Designing an antibody against a RelE/ParE family toxin

The binder, an antibody Fv, covers a helical surface of the target, a bacterial RelE/ParE family toxin from a type II toxin-antitoxin system. This surface mixes exposed aromatic and aliphatic side chains with acidic ones. All structures and outcomes here are computed predictions that no measurement has verified.

Target sequence: MSSYQFTPQAVEDLFEIWSYIAADDLDAADRVEEAIHTACGFLSDTPLAGRIREDLTALPLRFWIVQPYRNYWIAYHPEKKPLHVIRIIHAARNIPNILR

Starting design: VH: EVQLQESGPSLVKPSQTLSLTCSVTGDSVSGSFWSWIRKFPGNKLEYMGYIMRGGTGVYHPSLKSRISITRDTSKNQYYLQLNSVTTEDTATYYCARFLRGYWGQGTSVTVSS VL: DIVLTQSPATLSVTPGDSVSLSCRASQSVGTKLHWYQQKSHESPRLLIKYASSLISGIPSRFSGSGSGTDFTLSINSVETEDFGMYFCQQHNSLSLTFGGGTKLEIK

The two are predicted to dock like this:
Amino acid sequence: MSSYQFTPQAVEDLFEIWSYIAADDLDAADRVEEAIHTACGFLSDTPLAGRIREDLTALPLRFWIVQPYRNYWIAYHPEKKPLHVIRIIHAARNIPNILR
Amino acid sequence: EVQLQESGPSLVKPSQTLSLTCSVTGDSVSGSFWSWIRKFPGNKLEYMGYIMRGGTGVYHPSLKSRISITRDTSKNQYYLQLNSVTTEDTATYYCARFLRGYWGQGTSVTVSS
Amino acid sequence: DIVLTQSPATLSVTPGDSVSLSCRASQSVGTKLHWYQQKSHESPRLLIKYASSLISGIPSRFSGSGSGTDFTLSINSVETEDFGMYFCQQHNSLSLTFGGGTKLEIK
């Protein structure tokens, strides 16, 4: 059993991120996708590490900035077991509209 | 060098579950996406699905109710399970690294009474 | 699902002819389209990635073009080793699909 799981929309988010990068550099796409999974693994062990952003959503979500790829944010539900990854978002997007 | 090898039964009876193994060498099964593809008699290819790096399976809609793709990182293997097979599942089955052009040799599976 | 329609289904040619194989998508896939060759009793071989990028080790007589919904694989001066099946495959959506294939055969 994985220590985290993706919602259907988070799976689509991850594929879109990977696919966008892979058009130019498959190895870079793989590294970004791996960093996202590493972050999700960390968050499953430390679910309160992400920040609450009431300015972005009323939903009970926390947000984590992926290292070293700081343009990607993980929105997740910290109290679910396994950890629920709700969205994976590029920081330039309108996050409140994405989370509606 | 990445190498993939399919293994499993060559004959399965209707209504049973087809179970295949892909053994991977030269790369980690946890470090990439891994696919199952089949070729029917008549030379038609179907992309059955794949497992993403985190273990999430993504499946062709027509197979979604009866397919499962899983992995065992300690054995560096990933698996196809196809439930409730019929003669229409007779095909050559390939494992492949997602979109990278690395394919196994294929294994022929016949579904027959 | 994105449907890929390949035409013609069969193309009969003499070695030395130049040919074009068509792949049309039911909706735009941008350039997220690969071309594969499969000879008898072999696994598919990736020829062209992302509509037009030739894979290392594939002869330069192969080329790909197109974007959106209309794609072409061209073979300049067909050689005897080129006969077999050709498939397009899209990866624009989570559900990857293949075209129905074009058989390239000797006339």

Numbering runs sequentially along each chain, without a standard antibody scheme. Binder residues are marked heavy-chain or light-chain. Each trial modifies the current lead, which at first is the starting design.

1. Problem: Light-chain Leu94, in CDR-L3, rests against the target's Val11, Glu12 and Phe15. How does L94F affect the predicted thermodynamic favourability of binding? Solution: It goes down sharply, and the lead is unchanged. The variant has no reliable docking position. A rigid ring may fit this patch less well than branched leucine.

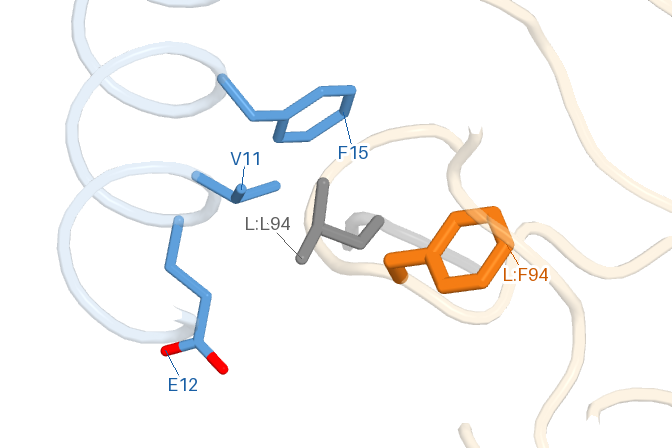
Light-chain L94F beside target Val11, Glu12 and Phe15, with the old side chain gray, the new one orange and target residues blue. These views use one predicted model apiece and draw its polar contacts as dashes; the text goes by what most predictions agree on, which may be fewer bonds.

2. Problem: Heavy-chain Phe98, in CDR-H3, lies against the target's Phe15 and Trp18. What is the predicted binding outcome of F98Y? Solution: A reduction, so phenylalanine stays. The complex cannot be modelled with confidence. The added hydroxyl plausibly brings unwanted bulk and polarity to a nonpolar contact.

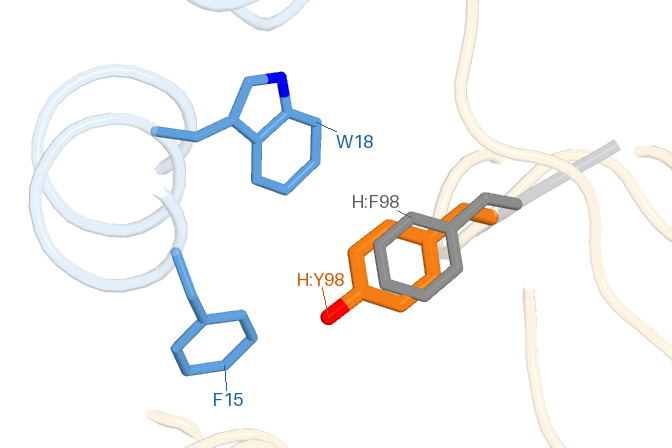
Heavy-chain F98Y beside target Phe15 and Trp18.

3. Problem: Heavy-chain Gly54, in CDR-H2, hydrogen-bonds through its backbone to the target's His37. Is modelled complex formation favoured or disfavoured by G54H? Solution: Neither, and the lead stands. The histidine meets target Phe6 and His37 and hydrogen-bonds to the latter. Why these contacts bring no clear gain is not evident.

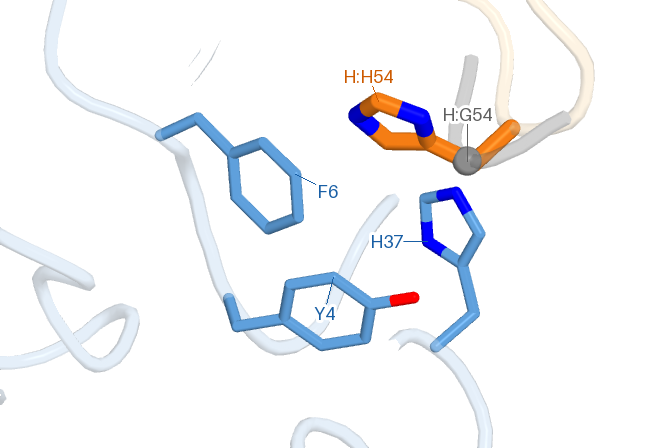
Heavy-chain G54H with target Tyr4, Phe6 and His37.

4. Problem: Heavy-chain Phe33 (CDR-H1) contacts target Glu33, heavy-chain Thr56 (CDR-H2) grazes target Val11, and light-chain Leu94 covers target Val11, Glu12 and Phe15. Are heavy-chain F33H and T56Y with light-chain L94K predicted to reinforce the interaction? Solution: No, they likely undermine it severely and are discarded. No dependable pose emerges. Two hydrophobic side chains turn polar while another grows, but no single substitution can be blamed.

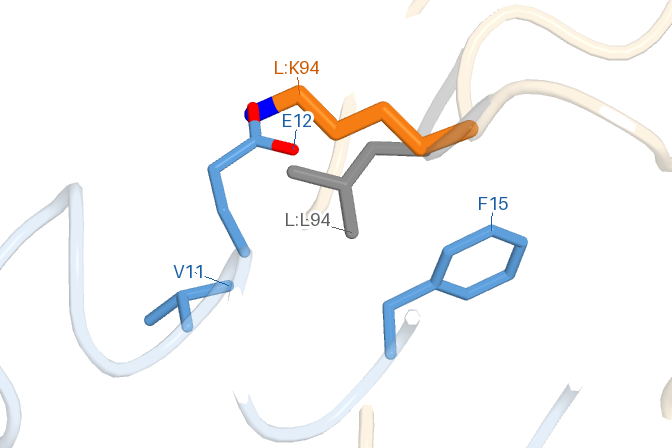
Light-chain L94K beside target Val11, Glu12 and Phe15.

5. Problem: Light-chain Leu94 still sits against the target's Val11, Glu12 and Phe15. Relative to the current lead, is the L94W variant predicted to bind more tightly or more loosely? Solution: More loosely, so leucine remains. The variant's placement is uncertain. Aromatic rings seem ill suited here, although size alone cannot explain why tryptophan costs less than phenylalanine.

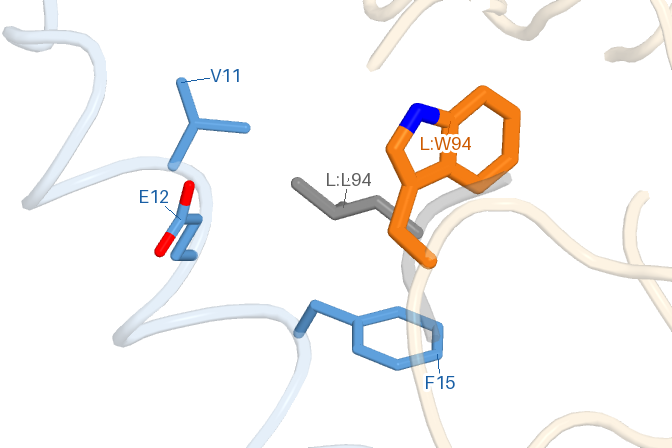
Light-chain L94W beside target Val11, Glu12 and Phe15.

6. Problem: Heavy-chain Arg53, in CDR-H2, lies along the target's Asp30, Glu33, Glu34 and His37. It forms salt bridges with Asp30 and Glu33 and hydrogen-bonds to the Asp30 backbone. How does R53K affect the computed favourability of binding? Solution: It falls steeply, and arginine is retained. No trustworthy complex results. Lysine keeps the charge but probably cannot reproduce the reach and spread of hydrogen bonds offered by arginine's flat guanidinium group.

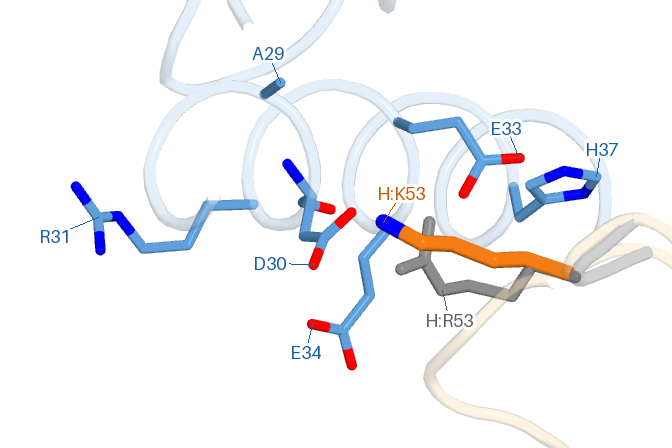
Heavy-chain R53K, overlaid on the earlier design's pose, with target Ala29, Asp30, Arg31, Glu33, Glu34 and His37.

7. Problem: Light-chain Ile55, in CDR-L2, has no lasting contact with the target. What binding outcome is predicted for I55E? Solution: No meaningful shift, and it is not adopted. Glutamate also stays clear of the target, which presumably explains why the new charge matters little.

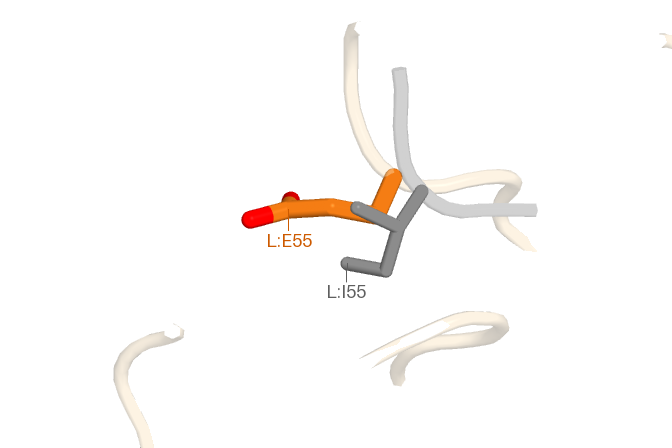
Light-chain I55E, with no target residue near enough to be drawn.

8. Problem: Light-chain Lys32, in CDR-L1, hydrogen-bonds to the target's Ser19. Does the model favour or disfavour complex formation after K32Y? Solution: It favours it strongly, and this variant becomes the current lead. The tyrosine only brushes target Ser19 and Tyr20, but contacts shift elsewhere. Heavy-chain Ser32 gains a hydrogen bond to target Glu33, and heavy-chain Phe33 trades target Glu33 for Phe15. Heavy-chain Arg97 gains a salt bridge to target Asp30, while heavy-chain Arg53 loses its own and stops resting against target Glu33. The benefit may come from this reseating more than from the tyrosine's own contacts.

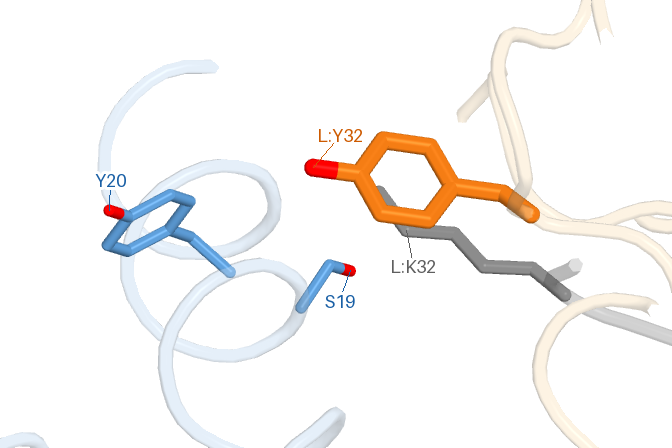
Light-chain K32Y beside target Ser19 and Tyr20.

9. Problem: Heavy-chain Arg100, in CDR-H3, leans on the target's Leu26 and forms salt bridges with its Asp27 and Asp30. Is R100H expected to reinforce the interaction? Solution: No, it likely weakens it greatly, and the lead holds. The binding position becomes uncertain. Shorter and mostly neutral, histidine is probably a poor partner for the aspartates.

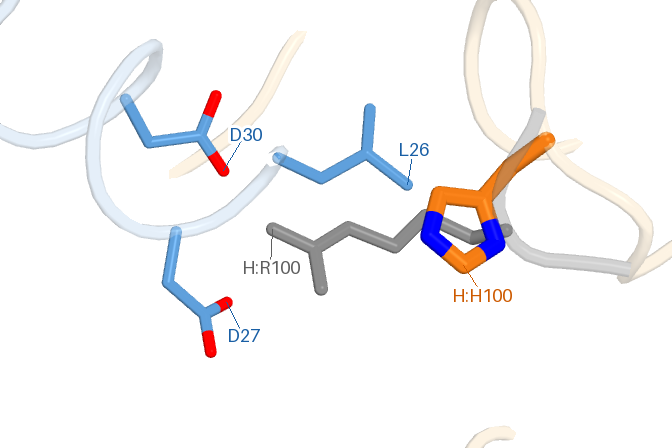
Heavy-chain R100H, overlaid on the earlier design's pose, with target Leu26, Asp27 and Asp30.

10. Problem: Heavy-chain Leu99, in CDR-H3, nestles against the target's Trp18 and Leu26. Is the L99Y variant a tighter or a looser predicted binder than the current lead? Solution: Much looser, so it is dropped. It does not dock convincingly. A long ring with a polar tip may crowd a hydrophobic spot that leucine already fills.

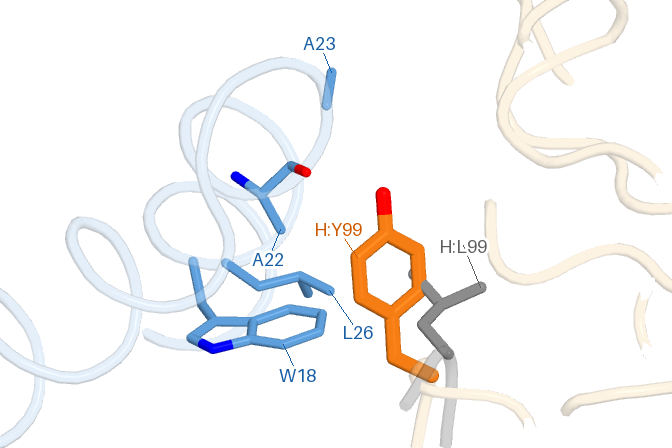
Heavy-chain L99Y, overlaid on the earlier design's pose, with target Trp18, Ala22, Ala23 and Leu26.

11. Problem: Light-chain Tyr50, in CDR-L2, covers the target's Ala22 and Ala23 and hydrogen-bonds to the backbone of its Ser19. What does Y50N do to the predicted favourability of binding? Solution: It lowers it markedly, and tyrosine stays. No reliable pose is found. Small, polar asparagine probably cannot cover the alanines as a ring does.

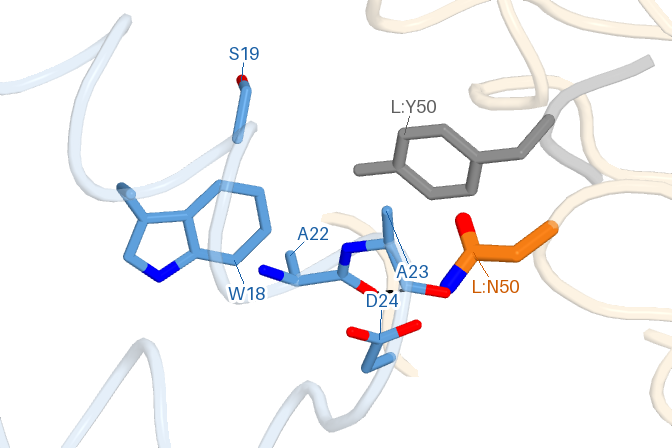
Light-chain Y50N with target Trp18, Ser19, Ala22, Ala23 and Asp24.

12. Problem: Light-chain Tyr50 keeps those contacts with target Ser19, Ala22 and Ala23. What is the computed binding outcome of Y50L? Solution: A large reduction, leaving the lead as it is. The modelled complex is again doubtful. Hydrophobicity alone appears insufficient, perhaps because leucine lacks a flat face to lay on the helix.

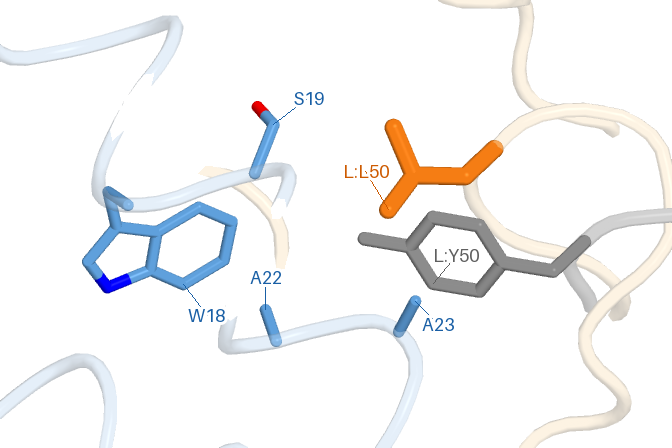
Light-chain Y50L with target Trp18, Ser19, Ala22 and Ala23.

13. Problem: Heavy-chain Ser32 (CDR-H1) hydrogen-bonds to target Glu33, heavy-chain Phe98 contacts target Trp18, and light-chain Ser93 (CDR-L3) skims target Phe15. Is predicted complex formation favoured or disfavoured by heavy-chain S32Y and F98M with light-chain S93W? Solution: Heavily disfavoured, and none is kept. The variant lacks a credible pose. Large rings replacing two serines could cause crowding, but the individual effects cannot be separated.

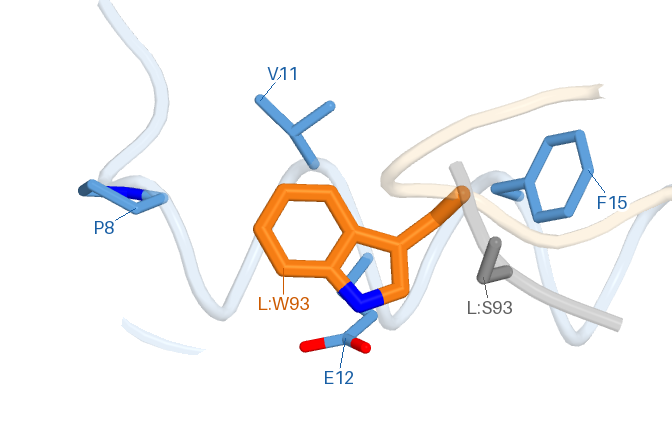
Light-chain S93W, overlaid on the earlier design's pose, with target Pro8, Val11, Glu12 and Phe15.

14. Problem: Heavy-chain Phe98 rests on the target's Trp18. Is F98L predicted to reinforce the interaction? Solution: Yes, it likely does, and this variant becomes the current lead. Leucine touches target Trp18 only lightly, while light-chain His91 gains contact with it. A smaller nonpolar residue may let neighbours settle around the tryptophan, consistent with the earlier loss from the larger tyrosine.

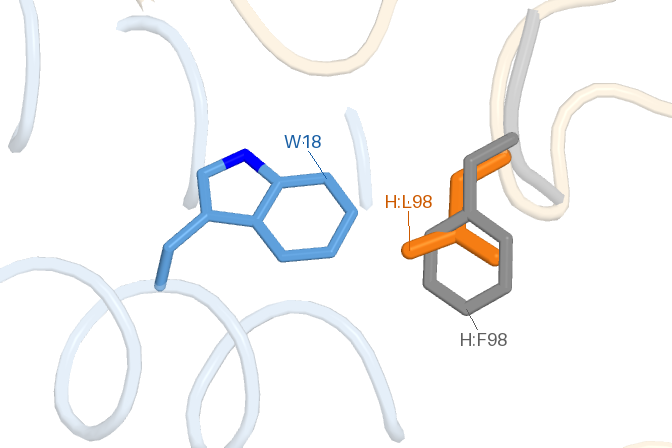
Heavy-chain F98L beside target Trp18.

15. Problem: Heavy-chain Gly57 (CDR-H2) makes no persistent target contact. In CDR-L3, light-chain His91 lies against target Phe15, Trp18 and Ser19 and hydrogen-bonds to Ser19, while light-chain Asn92 grazes target Phe15. With heavy-chain G57T and light-chain H91N and N92K, is predicted binding tighter or looser? Solution: Tighter, and all three enter the current lead. Light-chain Asn91 keeps only the hydrogen bond, and light-chain Lys92 still just grazes target Phe15. Heavy-chain Thr57 stays off the target, but heavy-chain Thr56 now settles against target Val11. The loops may sit better, though no one substitution can take the credit.

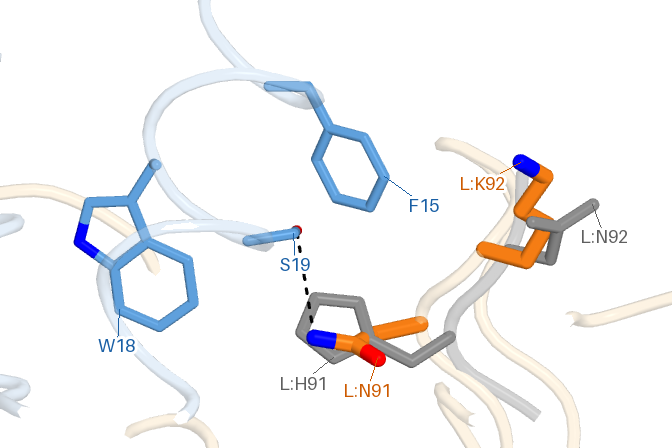
Light-chain H91N and N92K with target Phe15, Trp18 and Ser19.

16. Problem: Heavy-chain Phe33 contacts target Phe15 and Trp18, and heavy-chain Tyr50 (CDR-H2) brushes target Phe15. Heavy-chain Arg100 meets target Leu26 and forms salt bridges with target Asp27 and Asp30. How do heavy-chain F33Y, Y50A and R100E affect the modelled favourability of binding? Solution: It drops sharply, and the set is rejected. Heavy-chain Tyr33 keeps the aromatic contacts, heavy-chain Ala50 falls out of reach, and light-chain Asn91 gains target Phe15. Heavy-chain Glu100 loses the salt bridges and hardly reaches target Leu26. Placing an acid near the aspartates is a plausible cause, but this trial does not isolate it.

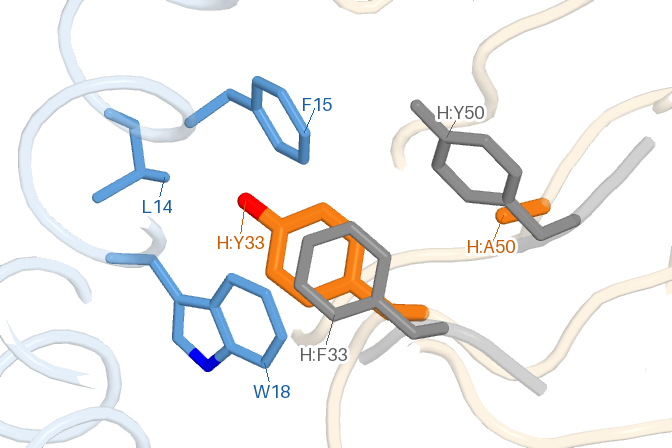
Heavy-chain F33Y and Y50A with target Leu14, Phe15 and Trp18.

17. Problem: Light-chain Tyr50 covers the target's Ala22 and Ala23 and hydrogen-bonds to the backbone of its Ser19. What binding outcome is expected from Y50H? Solution: No meaningful shift, so the lead keeps tyrosine. Histidine retains only the contact with target Ala23, and heavy-chain Leu99 loses target Trp18. Given the losses with asparagine and leucine in an earlier lead, a flat ring may matter more here than the hydrogen bond.

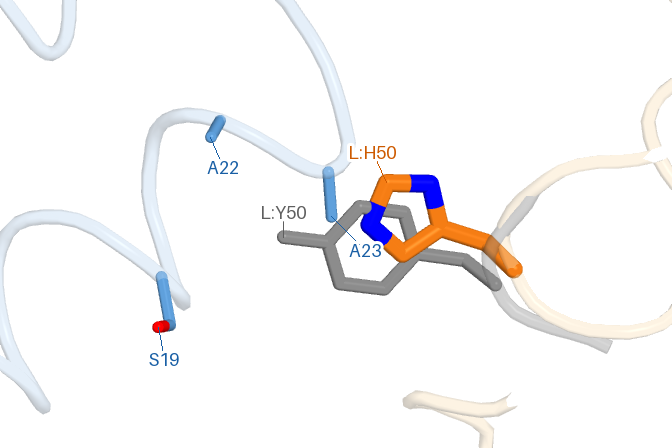
Light-chain Y50H with target Ser19, Ala22 and Ala23.

The best design overall comes from trial 15 and carries heavy-chain G57T and F98L with light-chain K32Y, H91N and N92K. It has a confidently modelled interface and is predicted to bind far better than the starting design.

Final design: VH: EVQLQESGPSLVKPSQTLSLTCSVTGDSVSGSFWSWIRKFPGNKLEYMGYIMRGGTTVYHPSLKSRISITRDTSKNQYYLQLNSVTTEDTATYYCARLLRGYWGQGTSVTVSS VL: DIVLTQSPATLSVTPGDSVSLSCRASQSVGTYLHWYQQKSHESPRLLIKYASSLISGIPSRFSGSGSGTDFTLSINSVETEDFGMYFCQQNKSLSLTFGGGTKLEIK

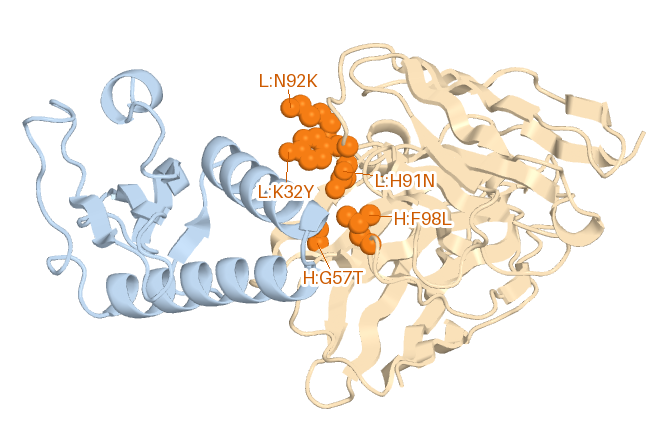
The whole final complex, with the target pale blue, the binder pale orange and side chains that differ from the start as orange spheres.

Over the target's Val11, Phe15, Trp18 and Leu26, the predictions favour mostly nonpolar side chains of moderate size. Leucine suits heavy-chain 98 and 99 and light-chain 94, supported by heavy-chain Phe33 and Thr56 and light-chain Leu96. Around target Ser19, Tyr20, Ala22 and Ala23, they favour rings: tyrosine at light-chain 32, and tyrosine or histidine at light-chain 50. Light-chain Asn91 adds a hydrogen bond to target Ser19.

Along the acidic stretch, the predictions favour arginine. Heavy-chain Arg100 pairs with target Asp27 and Asp30, heavy-chain Arg97 with target Asp30, and heavy-chain Arg53 lies against target Glu34 and His37. Nearby, heavy-chain Ser32 hydrogen-bonds to target Glu33.

The predictions disfavour replacing the arginine at heavy-chain 53 or 100, even with lysine at the former. They also disfavour large rings at light-chain 94, tyrosine at heavy-chain 98 or 99, and removing the ring at light-chain 50.